The target was 3-ketosteroid-delta-1-dehydrogenase from Bacillales, possibly a single domain of it: MAEERRSIKNYEDTYEMTRSGKIIAKRNGNEKVKKGDPYGFKRVHLYKDGGRNLFNTFELWKETFKDADESEFRGTK

The starting antibody Fv, numbered sequentially along each chain, was: VH: QVQLVQSGAEVKKPGSSVKVSCKASGGSIRNSAISWVRQAPGQGLEWMGGISLIFGTINYAQKFQGRVTITADESTSTAYMELSSLRSEDTAVYYCARKEGSIYPDEDRWVWGQGTMVTVSS VL: QSVLTQPPSVSGAPGQRVTISCTGGNSNDDDDDYVHWYQQLPGAAPKLLIYGNKNRDSGVPDRFSGSQSGTSASLAITGLQADDEADYYCQSLDDDLNAAFFGGGTQLTVL

Co-folded model of the target and the binder:
């Protein structure tokens, strides 16, 4: 069955996070492309009201899935 | 809040190696980035490399590639930096730093260890 | 590319304003790489001043401010005091090189 998804705080109309850490645009069902850093952490732009904000995906996931074990996050490489 | 405590000062001979430890007290390093930075006397700060345990990522500054090895042990919450083939120019204070992550990347901060003086002399 | 360029020195009189630039060789397609600023007083370890381009660390007075435009970042210090005499370093990432970099440092003299 499909992986659990939860709406992202302040982006409930536009984006979901999967339990494994993928970010899905609700408009078209596509996974958002993420940008890395030298330590392997990923960042993503989320769009709202004609603008954008940048988020650390692991931290956003921890807030969205507070009840999950951190080992469930499989992020993007 | 996690503190970083580094191993004590060392005096080394040229051609030997040094391994500096960096222990996170009061917290885990599993979900952190750990960075290593050095500063030779009278010189600027120099990034050596970094590691994240959760993603298995290790990267080194090009200058140190081949001489530096960065590791971490989650069970002891300790990161290590080993520098080999030491020369007098490697005399420096060596720092570790841990990234305190935030939902917003512009709020990410680095918390630093106290530094470890390594003196390389014949 | 990978080099953060700072002026080697700047000076100002007490009460004046100075700025310290940090211009990078970072990739222009990654304009979200944030700049951090450190103060290093003589004989002391570096101390974080500014993180994420503009956020002051705890206890840093608001006369220290940071800004960023394109590949250039700036630290501004107003109301200069004798105790501001120190070395200042910028730090940034380079995603293409999977590395972090410090600028060469700027020695601030208060005259």
């Amino acid at each position: 069955m499909a992986e659990e998804r939860r709406s992202i705080k302040n982006y409930e109309d536009t984006y979901e996070m999967t339990r494994s850490g993928k970010i899905i645009a609700k408009r078209n069902g596509n996974e958002k492309v993420k940008k890395g850093d030298p330590y392997g952490f990923k960042r993503v732009h989320l769009y709202k009201d004609g603008g954008r904000n940048l988020f650390n995906t692991f931290e956003l996931w921890k807030e969205t899935f507070k009840d999950a074990d951190e080992s469930e996050f499989r992020g993007t490489k | 809040q996690v503190q970083l405590v580094q191993s004590g000062a060392e005096v080394k001979k040229p051609g030997s190696s040094v391994k500096v430890s960096c222990k996170a007290s009061g917290g885990s390093i599993r979900n952190s980035a750990i960075s290593w930075v050095r500063q030779a006397p009278g010189q600027g700060l120099e990034w050596m490399g970094g590691i994240s345990l959760i993603f298995g990522t290790i990267n080194y500054a090009q200058k140190f590639q081949g001489r530096v090895t960065i590791t971490a042990d989650e069970s002891t919450s300790t990161a290590y930096m080993e520098l080999s083939s030491l020369r007098s120019e490697d005399t420096a204070v060596y720092y570790c730093a841990r990234k305190e992550g935030s939902i917003y990347p512009d709020e990410d901060r680095w918390v630093w260890g106290q530094g470890t003086m390594v003196t390389v002399s014949s | 590319q990978s080099v953060l360029t700072q002026p080697p020195s700047v000076s100002g009189a007490p009460g004046q304003r100075v700025t310290i630039s940090c211009t990078g060789g970072n990739s222009n397609d990654d304009d979200d790489d944030y700049v951090h600023w450190y103060q290093q007083l003589p004989g002391a370890a570096p101390k974080l001043l500014i993180y994420g381009n503009k956020n002051r660390d705890s206890g840093v007075p608001d006369r220290f401010s940071g800004s960023q435009s394109g590949t250039s970042a700036s630290l501004a210090i107003t109301g200069l005091q004798a105790d501001d005499e120190a070395d200042y370093y910028c730090q940034s990432l380079d995603d293409d090189l999977n590395a972090a970099f410090f600028g060469g440092g700027t020695q601030l003299t208060v005259l």

Every structure and outcome here came from computation, with no assay behind it.

We began with heavy-chain serine 32 to threonine, in CDR-H1, where the serine grazed target Phe41. Basically, this pushed predicted binding upward, and the design became the incumbent, the one to beat. Threonine only grazed Phe41 too, so the contacts did not explain the gain.

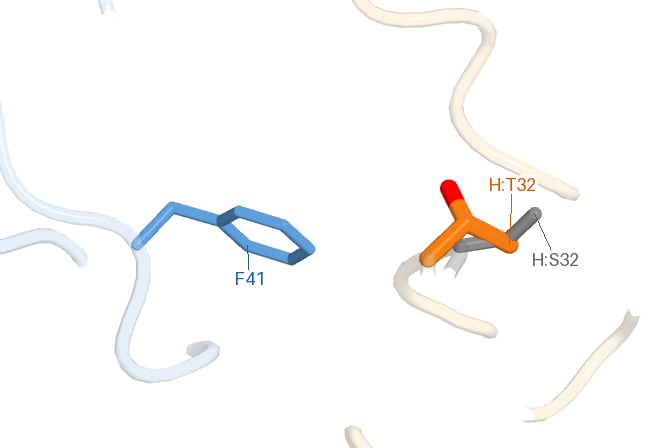
Heavy-chain serine 32 to threonine beside target Phe41, with the old side chain gray, the new one orange and the target blue. Here and below, any dashes link polar atoms that lie close in one sampled model; only those that persist from model to model count as bonds in the text.

Next came heavy-chain tyrosine 104 to phenylalanine with light-chain aspartate 32 to arginine. The tyrosine rested on target Phe55; the aspartate salt-bridged target Lys35 and touched Arg43 and Leu54. On this prediction, the pair would make binding about the same, so the incumbent stayed. Phenylalanine kept the packing, suggesting the hydroxyl was dispensable, while arginine only brushed Lys35 and Arg43.

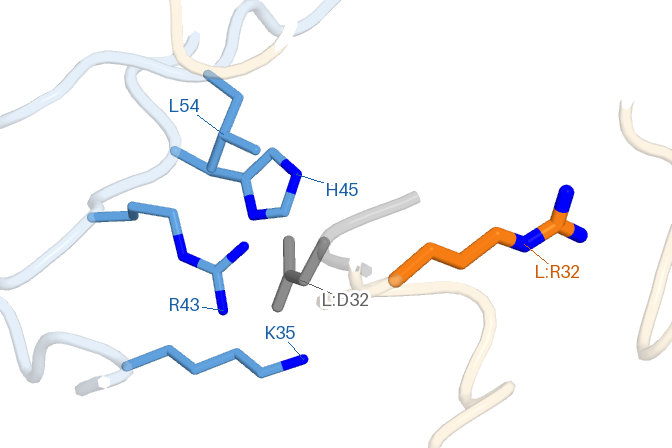
Light-chain aspartate 32 to arginine, with target Lys35, Arg43, His45 and Leu54.

Heavy-chain phenylalanine 55 to tyrosine altered a CDR-H2 ring lying against target Gly40, Phe41, Phe58, Phe73 and Thr76. The mutant was classed as reducing predicted affinity and was dropped. Tyrosine traded Phe58 and Thr76 for Lys42 and Gly75, perhaps because the longer side chain fitted less comfortably.

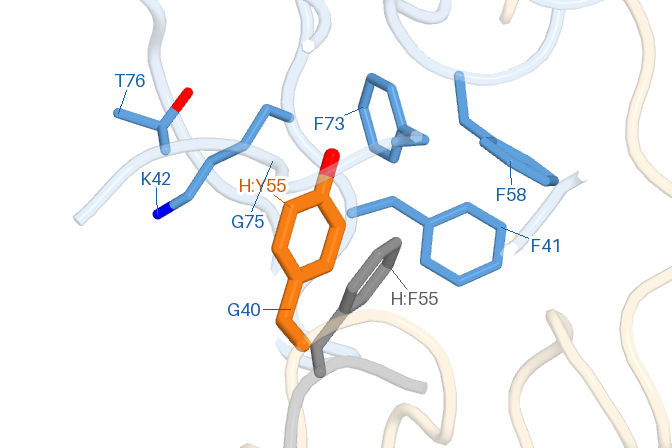
Heavy-chain phenylalanine 55 to tyrosine, with target residues including Phe41, Lys42, Phe58 and Phe73.

Heavy-chain isoleucine 34 to phenylalanine changed a residue that scarcely reached target Tyr39. Relative to the incumbent, it was expected to bind worse. The ring added no contact of its own, and light-chain Asp32 lost its salt bridge to target Lys35. Extra bulk may have disturbed the antibody's internal packing.

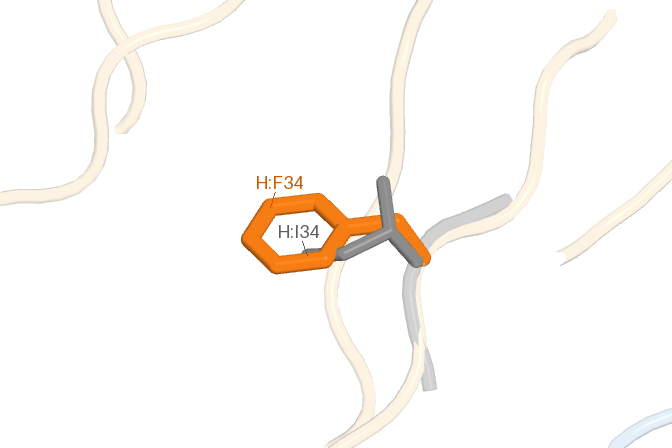
Heavy-chain isoleucine 34 to phenylalanine, with no target residue near enough to draw.

In CDR-H3, heavy-chain lysine 99 to arginine accompanied isoleucine 103 to threonine. The lysine salt-bridged target Asp37; the isoleucine packed against target Glu59, Leu60 and Glu63 and made a backbone hydrogen bond with Asn56. Basically, predicted binding went nowhere. The salt bridge and backbone bond survived, and threonine's new hydrogen bond to Glu63 and contact with Phe55 may have offset lost packing.

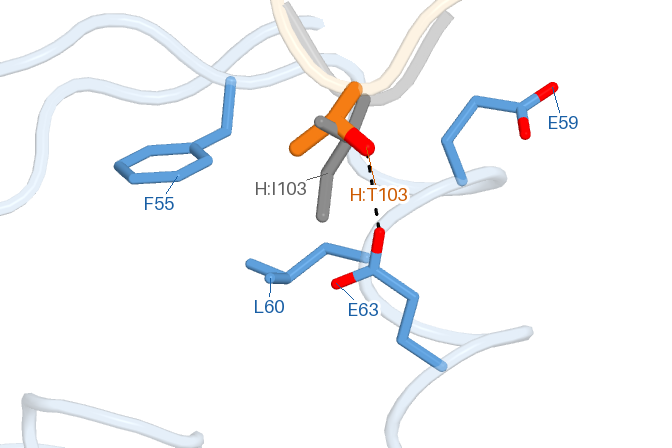
Heavy-chain isoleucine 103 to threonine, with target Phe55, Glu59, Leu60 and Glu63.

Heavy-chain glycine 101 to tyrosine placed a side chain where the loop had hardly touched target Glu59. On this prediction, it would make binding stronger, and it became the incumbent. Tyrosine packed against target Asp37, Phe41 and Glu59 and hydrogen-bonded to Asp37. A ring with a polar tip plausibly suited this partly aromatic, partly acidic patch.

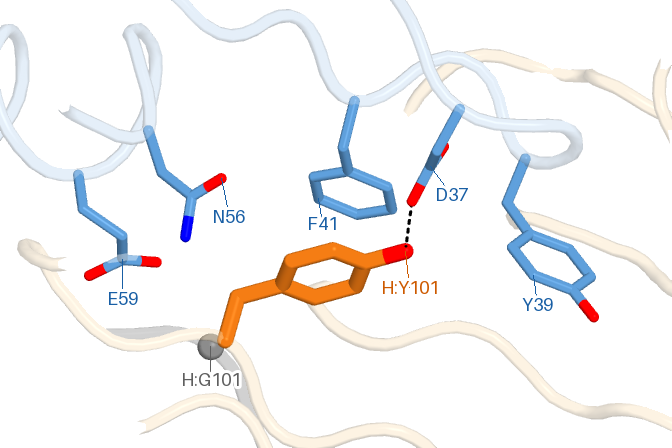
Heavy-chain glycine 101 to tyrosine, with target Asp37, Tyr39, Phe41, Asn56 and Glu59.

Heavy-chain serine 102 to tyrosine came with light-chain aspartate 32 to leucine. The serine had a backbone hydrogen bond with target Asn56, and the aspartate engaged target Lys35 and Arg43. This mutant was classed as enhancing predicted affinity, and both substitutions were kept. Tyrosine preserved the backbone bond, leucine made no lasting contact, and light-chain Asp33 gained a salt bridge to Arg43. That new pairing may have helped, but neither substitution was tested alone.

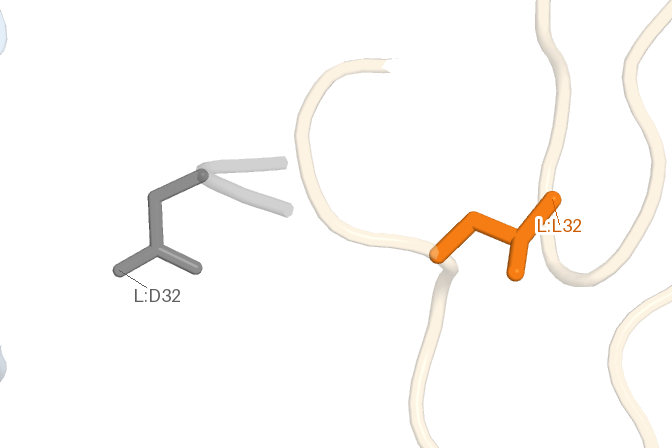
Light-chain aspartate 32 to leucine, with the old binder laid onto the new pose and no target residue near enough to draw.

We then saw heavy-chain threonine 32 to serine with tryptophan 110 to leucine. The threonine skimmed target Phe41, and the tryptophan lay against target Tyr39. Relative to the incumbent, the pair was expected to bind about equally and was not kept. Leucine lost Tyr39, which heavy-chain Lys99 picked up, and serine still skimmed Phe41.

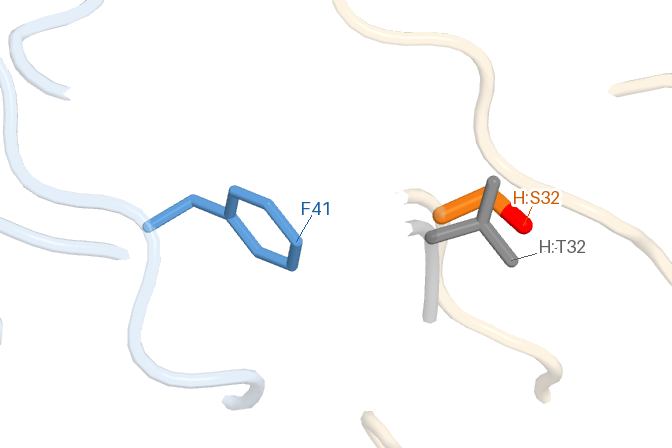
Heavy-chain threonine 32 to serine, beside target Phe41.

Heavy-chain tryptophan 110 to leucine then appeared alone, again replacing the ring against target Tyr39. Basically, it left predicted binding where it was, and the incumbent stood. Leucine had no stable contact, suggesting that this packing mattered little. Apparently, by this stage, so did threonine versus serine at heavy-chain 32.

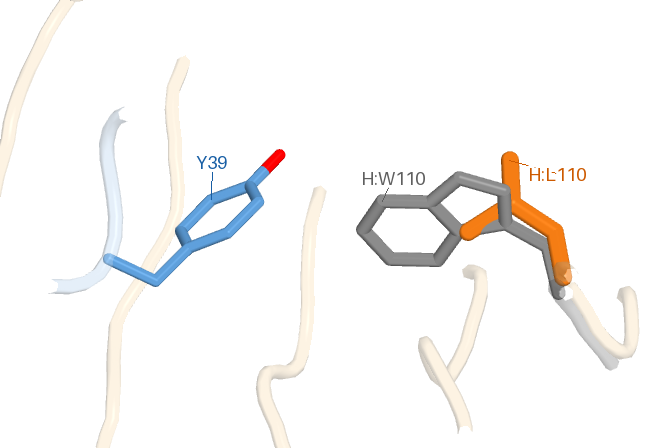
Heavy-chain tryptophan 110 to leucine, beside target Tyr39.

Heavy-chain alanine 33 to arginine was paired with threonine 57 to tyrosine. Both original residues touched target Tyr39, and the threonine also met Gly40. On this prediction, the pair would make binding far weaker. No reliable pose emerged. Larger side chains may have crowded that target loop, though either substitution could have been responsible.

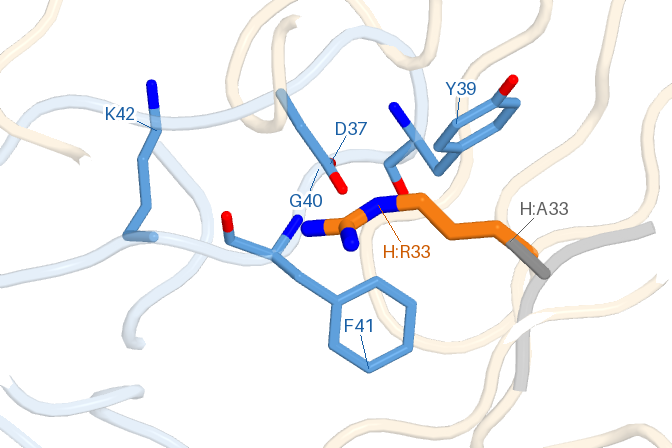
Heavy-chain alanine 33 to arginine, laid onto the earlier pose, with target Asp37, Tyr39, Gly40, Phe41 and Lys42.

Heavy-chain threonine 32 to tyrosine came with light-chain asparagine 98 to valine. The threonine lightly touched target Phe41, and the asparagine lightly touched target Asp37 and Pro38. The mutant was classed as reducing predicted affinity. Tyrosine gained nothing and valine fell out of contact. Heavy-chain Ser35 and Trp47 lost their packing on target Tyr39, and heavy-chain Lys99 approached the like-charged target Arg43, suggesting a less favorable seating.

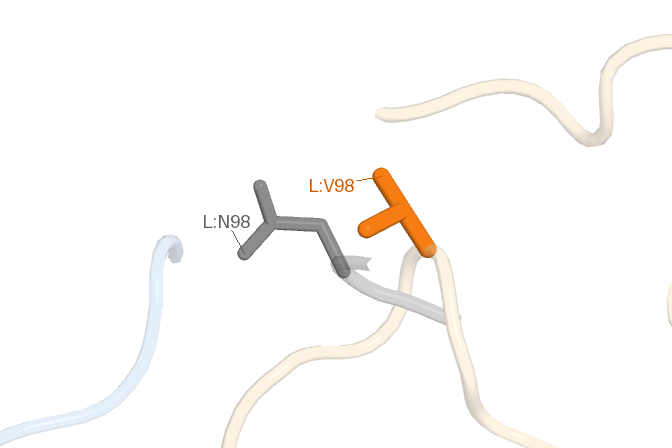
Light-chain asparagine 98 to valine, with the old binder laid onto the new pose and no target residue near enough to draw.

Heavy-chain proline 105 to methionine changed a residue nestled against target Arg43, Leu54, Phe55 and Asn56. Relative to the incumbent, it was expected to bind much the same and was not kept. Methionine lost Phe55 and Asn56 but formed a backbone hydrogen bond with Leu54. That may have compensated, since proline has no amide hydrogen to donate.

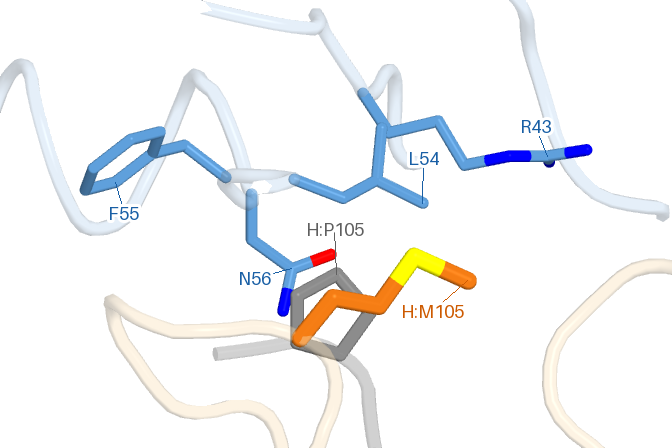
Heavy-chain proline 105 to methionine, with target Arg43, Leu54, Phe55 and Asn56.

Heavy-chain lysine 99 to tyrosine and aspartate 108 to isoleucine replaced a salt-bridge partner of target Asp37 and a hydrogen-bond partner of target Asn56. Basically, the pair pushed predicted binding sharply downward. Both interactions vanished, with tyrosine merely packing on target Tyr39, and heavy-chain Asn31 lost target Phe58 and Glu70. Losing polar anchors was a plausible cause, though the individual costs were unknown.

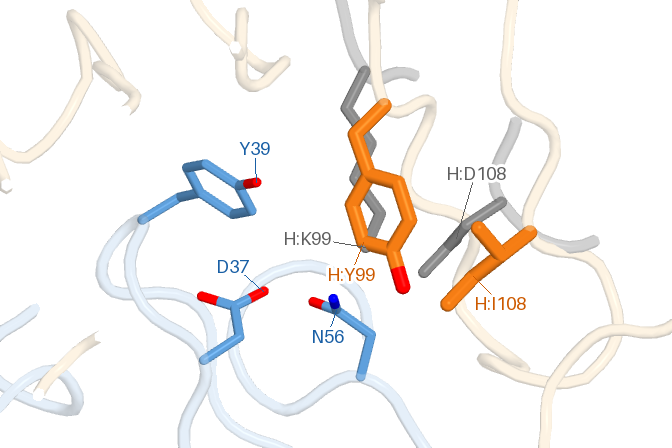
Heavy-chain lysine 99 to tyrosine and aspartate 108 to isoleucine, with target Asp37, Tyr39 and Asn56.

Heavy-chain phenylalanine 55 to asparagine came with tryptophan 110 to leucine. The phenylalanine sat among target Phe41, Phe58 and Phe73, and the tryptophan on target Tyr39. On this prediction, the pair would make binding stronger, and it became the incumbent. Neither new residue held a contact. Instead the pose shifted, giving up packing around target Pro38 and Tyr39 while heavy-chain Asn31 and Ile54 reached target Lys77. Since the leucine alone had been neutral, the asparagine probably drove the gain, perhaps because removing the ring let the antibody resettle.

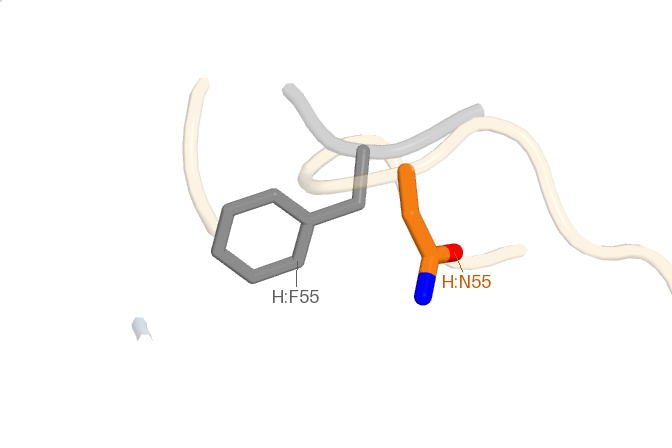
Heavy-chain phenylalanine 55 to asparagine, with the old binder laid onto the new pose and no target residue near enough to draw.

Heavy-chain lysine 99 to leucine was combined with tyrosine 101 to glycine. The lysine now had no consistent contact, and the tyrosine leaned on target Glu59. The mutant was classed as greatly reducing predicted affinity, and it yielded no dependable pose. Losing the tyrosine fitted its earlier benefit, but the lysine might also have supported the loop.

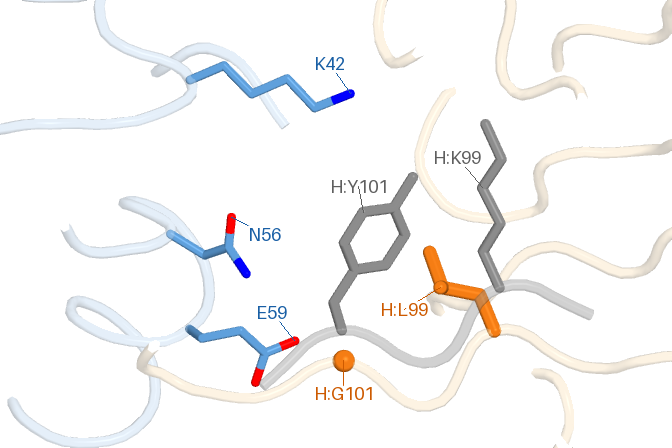
Heavy-chain tyrosine 101 to glycine and lysine 99 to leucine, with target Lys42, Asn56 and Glu59.

Light-chain tyrosine 34 to valine changed a CDR-L1 residue only just touching target Arg43 and Leu54. Relative to the incumbent, it was expected to bind far worse. Valine made no lasting contact, light-chain Asp95 lost its salt bridge to target Lys42, and heavy-chain Asn31 lost packing on target Lys77. The ring may have braced neighboring loops, a role its slight target contact would conceal.

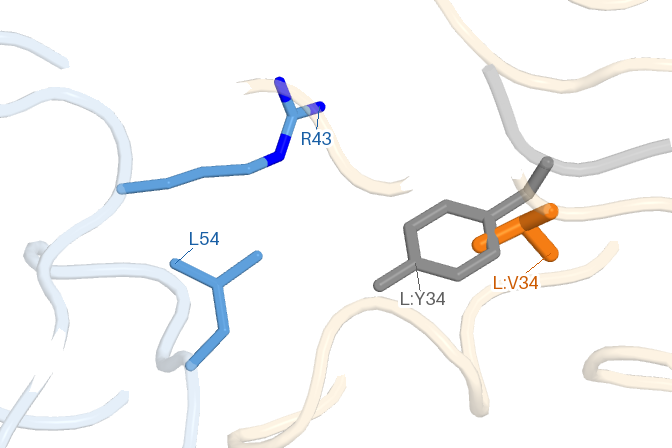
Light-chain tyrosine 34 to valine, with target Arg43 and Leu54.

Heavy-chain proline 105 to isoleucine revisited the residue against target Arg43, Leu54, Phe55 and Asn56. Basically, predicted binding held level, and the incumbent remained. Isoleucine kept that packing and added the backbone bond to Leu54, but heavy-chain Asn31 lost target Lys77, possibly canceling any benefit.

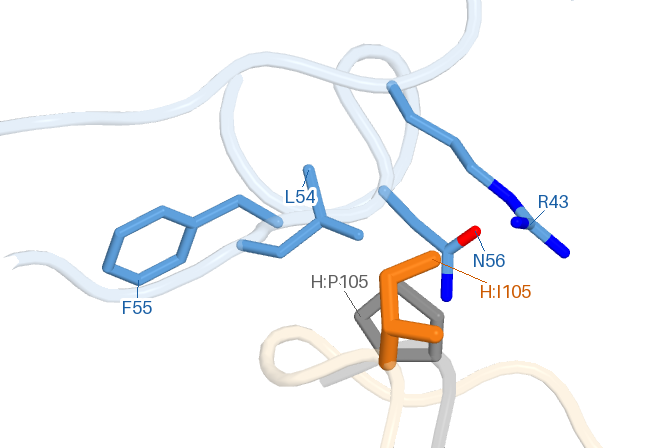
Heavy-chain proline 105 to isoleucine, with target Arg43, Leu54, Phe55 and Asn56.

The best design overall therefore carried heavy-chain Thr32, Asn55, Tyr101, Tyr102 and Leu110, with light-chain Leu32. It had a confidently modelled interface and was predicted to bind far better than the start.

Its sequence was: VH: QVQLVQSGAEVKKPGSSVKVSCKASGGSIRNTAISWVRQAPGQGLEWMGGISLINGTINYAQKFQGRVTITADESTSTAYMELSSLRSEDTAVYYCARKEYYIYPDEDRLVWGQGTMVTVSS VL: QSVLTQPPSVSGAPGQRVTISCTGGNSNDDDLDYVHWYQQLPGAAPKLLIYGNKNRDSGVPDRFSGSQSGTSASLAITGLQADDEADYYCQSLDDDLNAAFFGGGTQLTVL

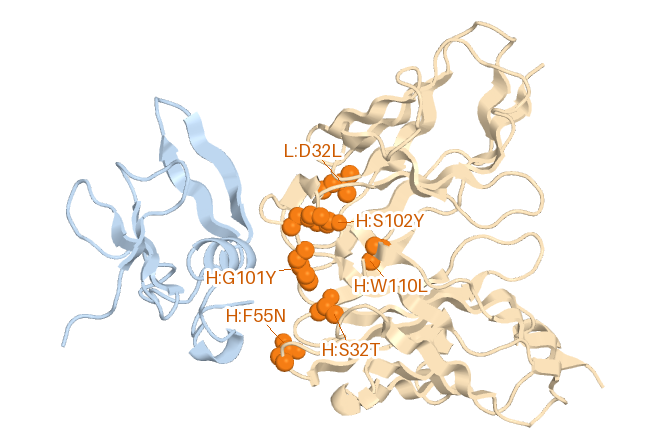
The final complex, with the target pale blue, the binder pale orange and the substituted side chains as orange spheres.

What the predictions favored, then, was a CDR-H3 lying along target Leu54 to Asn56, with backbone hydrogen bonds from heavy-chain 102 and 103 and a further bond from Asp108, all to Asn56. They favored tyrosine at heavy-chain 101 against target Glu59, and tolerated either aromatic ring tried at 104 and nonpolar side chains at 105. Around that core, light-chain Asp33 and Asp95 paired with target Arg43 and Lys42, while heavy-chain Asn31 hydrogen-bonded to target Glu70 and Lys77. A small polar residue was preferred to a ring at heavy-chain 55.

The predictions argued against shrinking light-chain Tyr34 or enlarging heavy-chain Ile34. With less certainty, because those substitutions came in pairs, they also disfavored bulk at heavy-chain 32, 33 and 57, and uncharged, hydrophobic replacements for heavy-chain Lys99 and Asp108.